Student: Which surface of the target does this minibinder cover? The target is a DUF4806 domain-containing protein from the melanogaster group.

Target sequence: MEKRSERIRQRLRAAQLEENTKQAASNMALVNKVLLGGKAKNVPEDEAFPVSSDKDLVALELKISESEESKKRYIKAVTKLLKRNNLSKTIKSVMAEQLLCAYNISGRNGRKALKSFPQFFSVLIDCIGSLVGQQAAERALSHALGCVKNNANKKKKKTM

Starting binder: SEEKKAEEIARSAAQYVLNNPDASRKKREIGQDLLRRVEEAIKEGGPDLLERLKDLIYDFLFAVMQEGAREEAEAEESGEESEEDN

Predicted complex (target, then binder):
Amino acid sequence: MEKRSERIRQRLRAAQLEENTKQAASNMALVNKVLLGGKAKNVPEDEAFPVSSDKDLVALELKISESEESKKRYIKAVTKLLKRNNLSKTIKSVMAEQLLCAYNISGRNGRKALKSFPQFFSVLIDCIGSLVGQQAAERALSHALGCVKNNANKKKKKTM
Amino acid sequence: SEEKKAEEIARSAAQYVLNNPDASRKKREIGQDLLRRVEEAIKEGGPDLLERLKDLIYDFLFAVMQEGAREEAEAEESGEESEEDN
């Protein structure tokens, strides 16, 4: 009985956190529409990529979360950019290399978390999952990020 | 005015975190920091106030999202399932 109450409380907390994040994202979408005006009003989804800054990631997260239709449009755009047999190269068409190097999935080891952008992360996982299978998608993403970081380190050493 | 709309949005976003009974101490500190910085920005005023308010809102959202992800990662570690980090 007490374990069941704790599970219910944990589920309520998780649902509330998801709702809180969604509401904050909706408020920021309104700010983007009103305060950025015509500058960002009609940007096609495929022109949003590659994203190159933390600020652009926040703005992208807010755009994806505006509606289910918006999320579907971003899934289509990102799917066109990714290739199953060259994910480590094509992921750089979604996020700039220097940005990819600053992130990992969970935000450990001094890096920033991709999971902090749950809608964008969901778009990535859906797109990669359509290429390699949903159960393998997160591992494939993690591997591609590792390849990007390793290649960036090799470039730094060769230019010395 | 556009500055007034940005101020209202910033205050609403901060209150959203502060009114969440499950928000961690760190998230509440981020929300309180936003309110303080908005007050400071409005008192300072100036021609770039709108851009400064927008930057404060983006910094707040980024900080809250990063803290939420960190908290979820810590909860998973104390749970049981494996994770792969790269």

Tutor: It covers a largely hydrophobic helical patch, including target M28, V31, L35 and V58, and a stretch running from N104 to F117. The binder's third helix makes most of the contacts, helped by its first helix and acidic tail. All structures and binding effects here are computed, not measured.

Student: After F62->L/Q66->A/D85->N, is the binder predicted to bind more or less avidly?

Tutor: Far less avidly, it seems. Originally, binder F62 nestles against target D54, V58, K112 and F117, while Q66 hydrogen-bonds to target A113 and S116, and D85 to target S106. The mutant has no reliable placement, so no single replacement can be blamed.

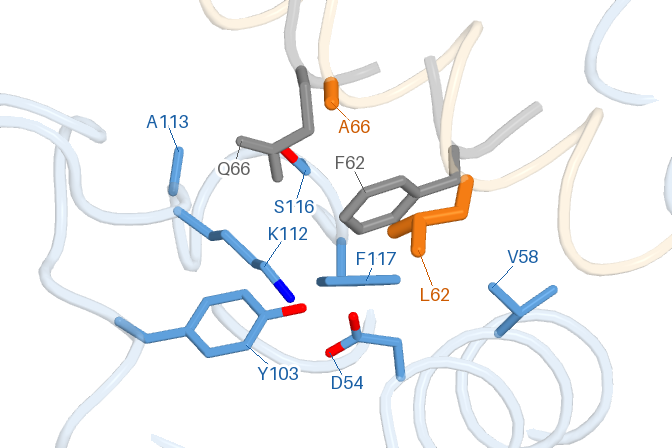
F62->L and Q66->A near target V58, S116 and F117, with old side chains gray, new ones orange and target residues blue. These views use one predicted model apiece and draw its polar contacts as dashes; the description keeps to bonds found in a majority of the models.

Student: Would A69->I be expected to mature affinity?

Tutor: No, it erodes predicted affinity sharply. Binder A69 rests against target S116. The mutant's position is uncertain, but a branched side chain probably lacks room there.

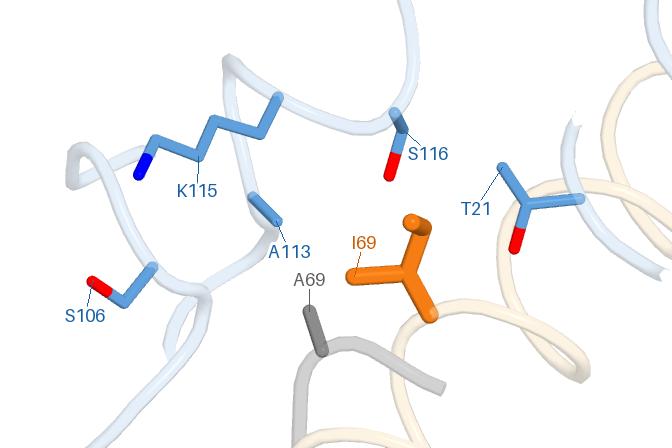
A69->I beside target K115 and S116.

Student: Which label fits I42->V: beneficial, detrimental or neutral?

Tutor: Neutral, as predicted, so the working design stays. Neither side chain steadily touches the target. The binder shifts, with its I57 and Y58 trading target M28 for L35, apparently an even exchange.

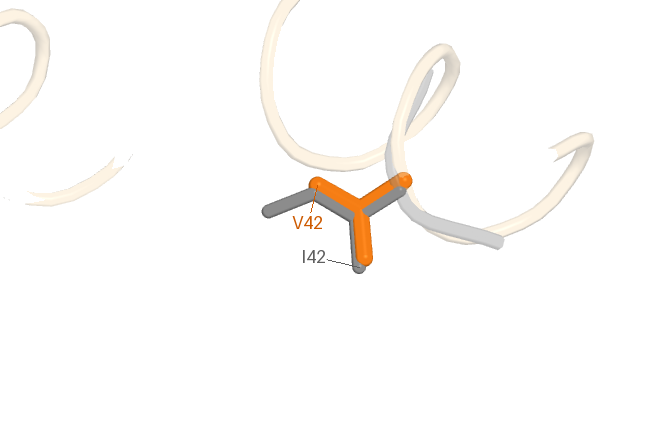
I42->V, with the old binder laid onto the new pose and no target residue near enough to draw.

Student: Is D55->E/F62->S/D85->T neutral for binding?

Tutor: No, it is computed to be very detrimental, and its docking is unresolved. Binder D55 normally forms a salt bridge with target K55, which glutamate might preserve. Serine cannot fill the space of the F62 ring, and threonine removes a tail charge; either could matter.

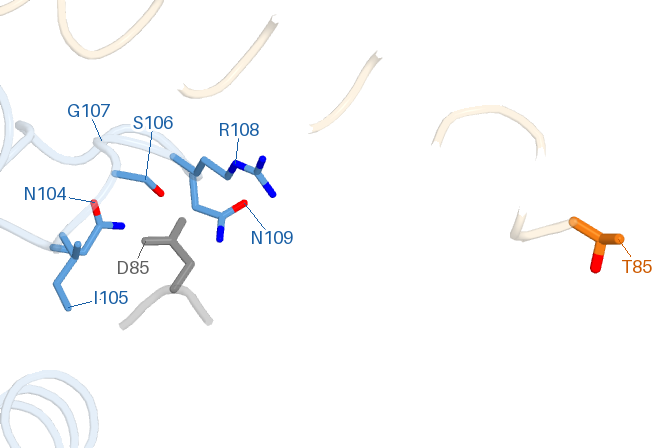
D85->T near target N104, S106 and R108, with the mutant laid onto the earlier pose.

Student: Does I57->T/L61->Y/Q66->A make binding more or less avid?

Tutor: Much less avid in the model, with no dependable pose. In the working design, binder I57 and L61 both lean on target M28. Added polarity there, tyrosine's bulk or the loss of Q66's hydrogen bonds could each contribute.

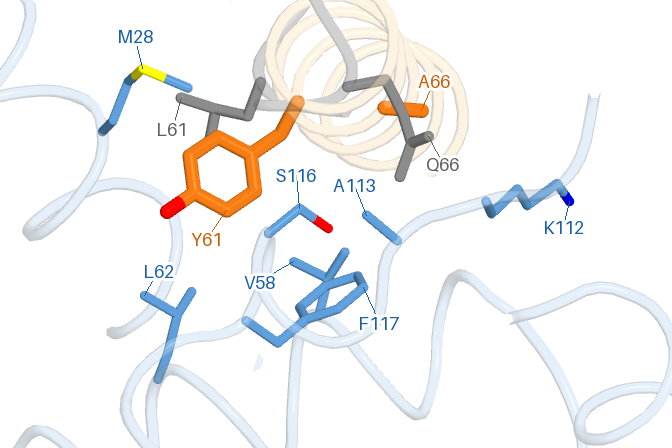
L61->Y and Q66->A near target M28, V58 and S116.

Student: Would E2->Y/K54->Y/E77->Q count as affinity-maturing?

Tutor: No, predicted affinity falls. Binder E2 and K54 lie against target L35, and E77 grazes target R108. Rigid rings may fit worse than flexible chains, but the new contacts cannot be established.

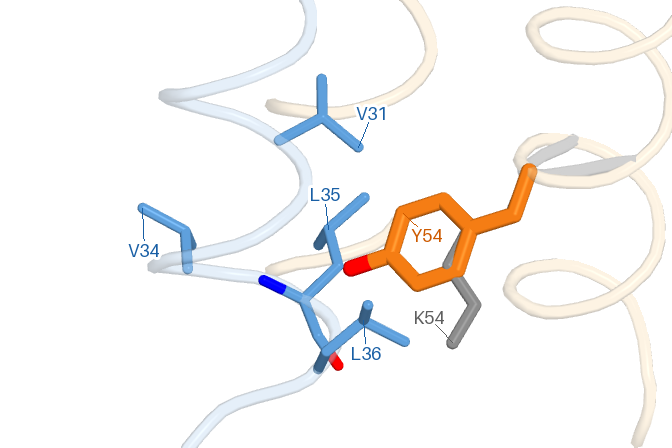
K54->Y near target L35 and L36, with the mutant laid onto the earlier pose.

Student: How would you label Y16->M/N20->K/E84->Y?

Tutor: Neutral, by prediction. Binder Y16 hydrogen-bonds to target N20 and Q23, whereas methionine only skims that helix. The binder's new K20 and Y84 find no lasting partners. Those tyrosine hydrogen bonds look dispensable.

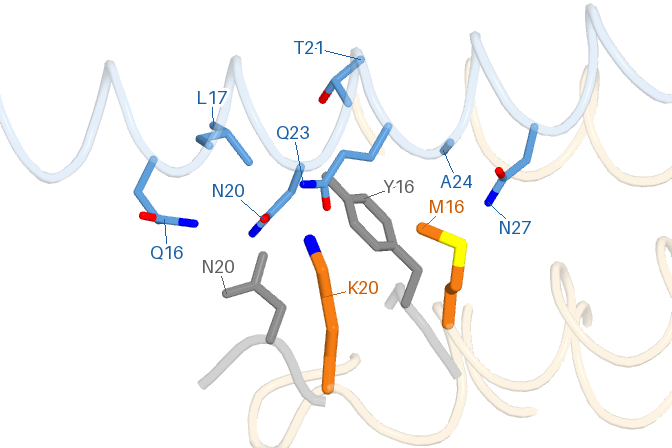
Y16->M and N20->K near target N20, Q23 and A24.

Student: Is N20->S alone a neutral change?

Tutor: Yes, it is modelled as neutral. Serine gains a hydrogen bond to target Q23, where asparagine hardly reached the target. However, the binder shifts, losing contact with target M28 and bringing its D22 near the like-charged target E19, which may cancel any benefit.

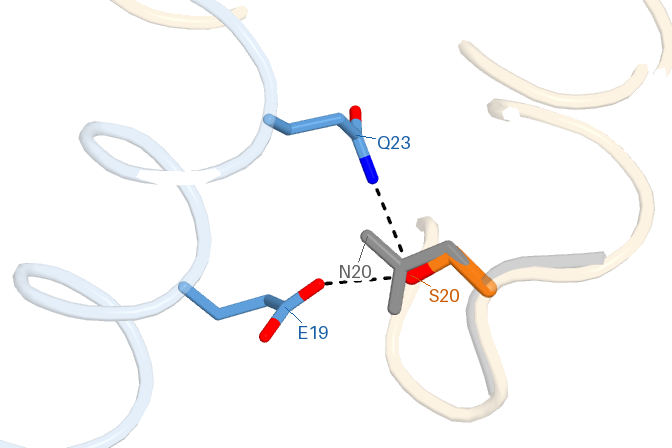
N20->S near target E19 and Q23, with the old binder laid onto the new pose.

Student: After Y58->N/A73->E/D85->L, is binding more or less avid?

Tutor: Far less, the prediction suggests, and no trustworthy arrangement emerges. Binder Y58 covers target M28, V58 and A59 and hydrogen-bonds to N32. Asparagine is too small to cover that patch, though the replacements at binder A73 and D85, both near target R108, could also contribute.

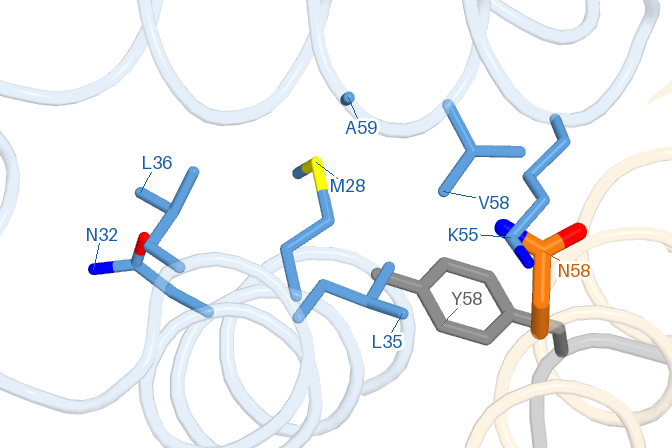
Y58->N among target M28, N32, V58 and A59.

Student: Would K5->T/Q66->A/D85->N mature affinity?

Tutor: No, computed affinity drops steeply, and the binding mode is unclear. Binder K5 only brushes target V34, so suspicion falls on the hydrogen-bonding Q66 and D85. Every mutant so far replacing either fares badly, but neither is changed alone.

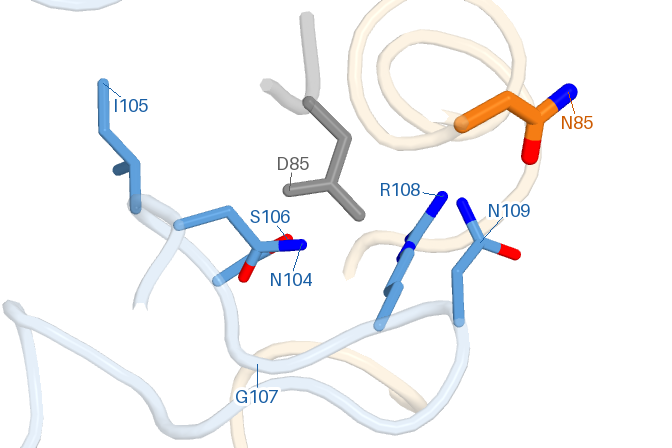
D85->N near target N104, S106 and R108, with the mutant laid onto the earlier pose.

Student: Beneficial, detrimental or neutral for R37->K/M65->R/E72->A?

Tutor: Beneficial, as modelled, and this becomes the working design. Binder R65 keeps methionine's contact with target S116 and F117, adding a salt bridge to target E61 and a hydrogen bond to the S116 backbone. Arginine suits such a spot, having a hydrocarbon stem and a charged tip. Binder K37 and A72 make no persistent contact, so R65 is the likeliest cause, although it is not tested separately.

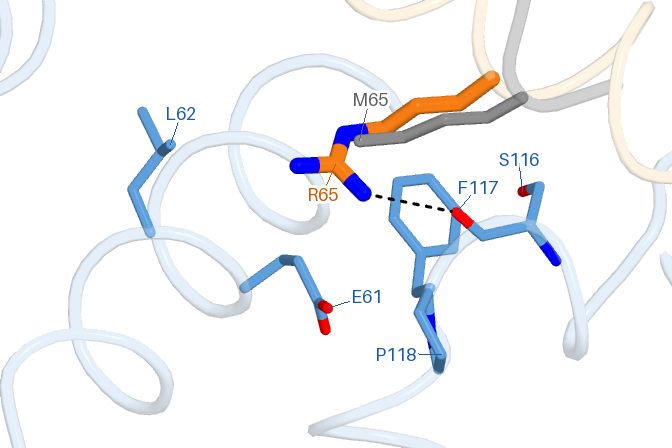
M65->R beside target E61, S116 and F117.

Student: Is D55->E/L61->H/E84->L neutral?

Tutor: No, it is predicted to be detrimental. Binder E55 keeps the salt bridge to target K55. H61 touches target V31 and L35 instead of V58, binder F62 also loses that valine, and L84 lacks glutamate's backbone hydrogen bond to target N109. A polar ring may unsettle this greasy patch.

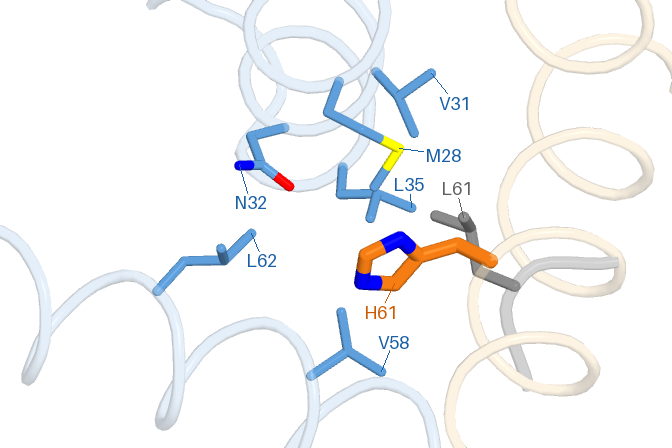
L61->H among target V31, L35 and V58.

Student: With I9->V, does the binder hold on more or less avidly?

Tutor: Much more avidly, the prediction indicates, so it joins the working design. Both side chains touch target L30, V31 and V34, so the contacts do not explain the gain. Perhaps being one carbon smaller lets the helices sit more snugly.

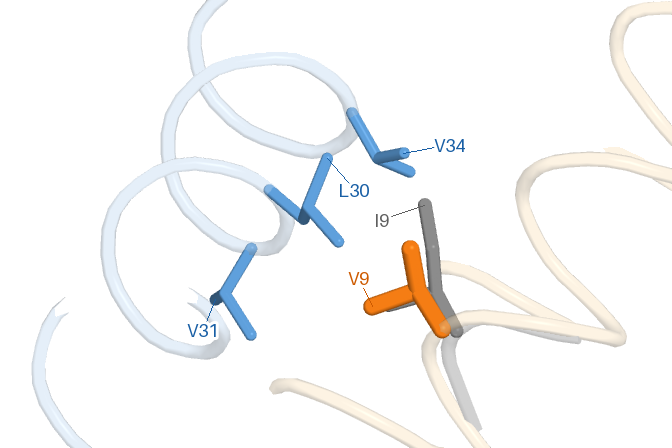
I9->V against target L30, V31 and V34.

Student: Would G31->A/A73->D/E77->Y be considered affinity-maturing?

Tutor: Yes, predicted affinity improves, and all three carry forward. Binder A73 and E77 only grazed target R108; now D73 forms a salt bridge with it and Y77 lies against it. An acid and an aromatic ring both suit arginine. Binder A31, away from the interface, may steady its helix. Their shares cannot be separated, and the earlier mutant containing E73 shows that an acid there is no guarantee.

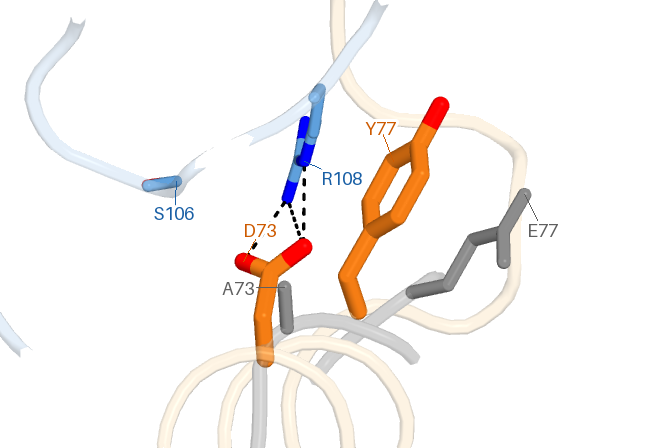
A73->D and E77->Y near target S106 and R108.

Student: What label does D59->E get?

Tutor: Neutral in the computation, so it is not kept. Neither acid engages the target consistently, and the extra length apparently adds nothing.

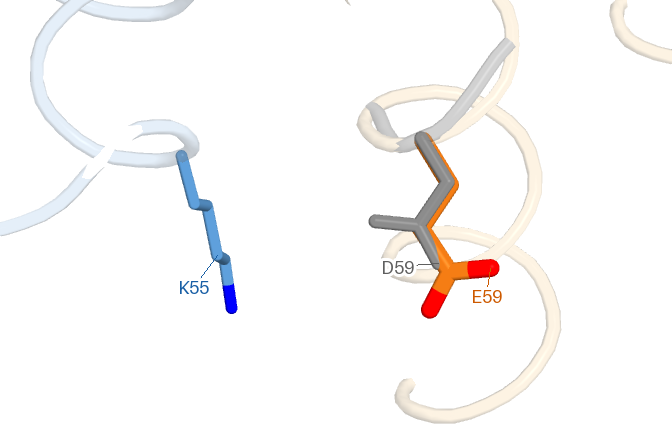
D59->E near target K55.

Student: Is Y58->F/R65->V/Y77->F neutral for binding?

Tutor: No, it is predicted to be strongly detrimental, with no settled pose. Binder Y58 now lies against target L35, K55, V58 and A59, and Y77 against target R108. Both phenylalanines keep the ring, whereas valine cannot reproduce R65's salt bridge to target E61. That is the leading suspect, though the lost hydroxyls may matter.

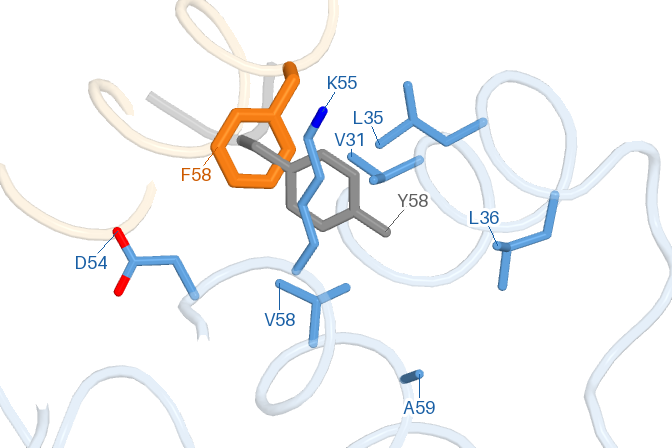
Y58->F near target L35, K55, V58 and A59.

Student: Which design comes out best overall?

Tutor: The one carrying I9->V/G31->A/R37->K/M65->R/E72->A/A73->D/E77->Y. It is predicted to bind far better than the start, with a confidently modelled interface.

Final binder: SEEKKAEEVARSAAQYVLNNPDASRKKREIAQDLLRKVEEAIKEGGPDLLERLKDLIYDFLFAVRQEGAREADEAEYSGEESEEDN

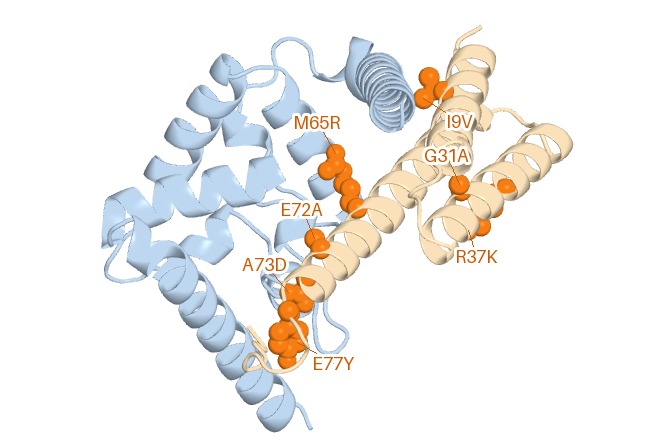
The final complex, with the target pale blue, the binder pale orange and side chains differing from the start as orange spheres.

Student: What does this target want from a binder?

Tutor: The predictions favor compact side chains at two places: valine at binder position 9, against target L30, V31 and V34, and alanine at 69, against target S116. These have the clearest support, from single replacements.

Evidence from combined replacements favors a hydrophobic center of binder I57, Y58, L61 and F62 over target L35, V58 and F117. Around it go matched polar partners: an acid at binder 55 for target K55, arginine at 65 for target E61, glutamine at 66 for target A113 and S116, and aspartate at 73 with tyrosine at 77 for target R108. The binder's tail adds hydrogen bonds, and its D85 pairs with target R111 in the final model.

The predictions argue against bulk at binder 69, smaller or more polar residues in the center, and removing the polar groups at 65, 66 or 85. The replacements tried at binder 16, 20, 42 and 59 make little predicted difference.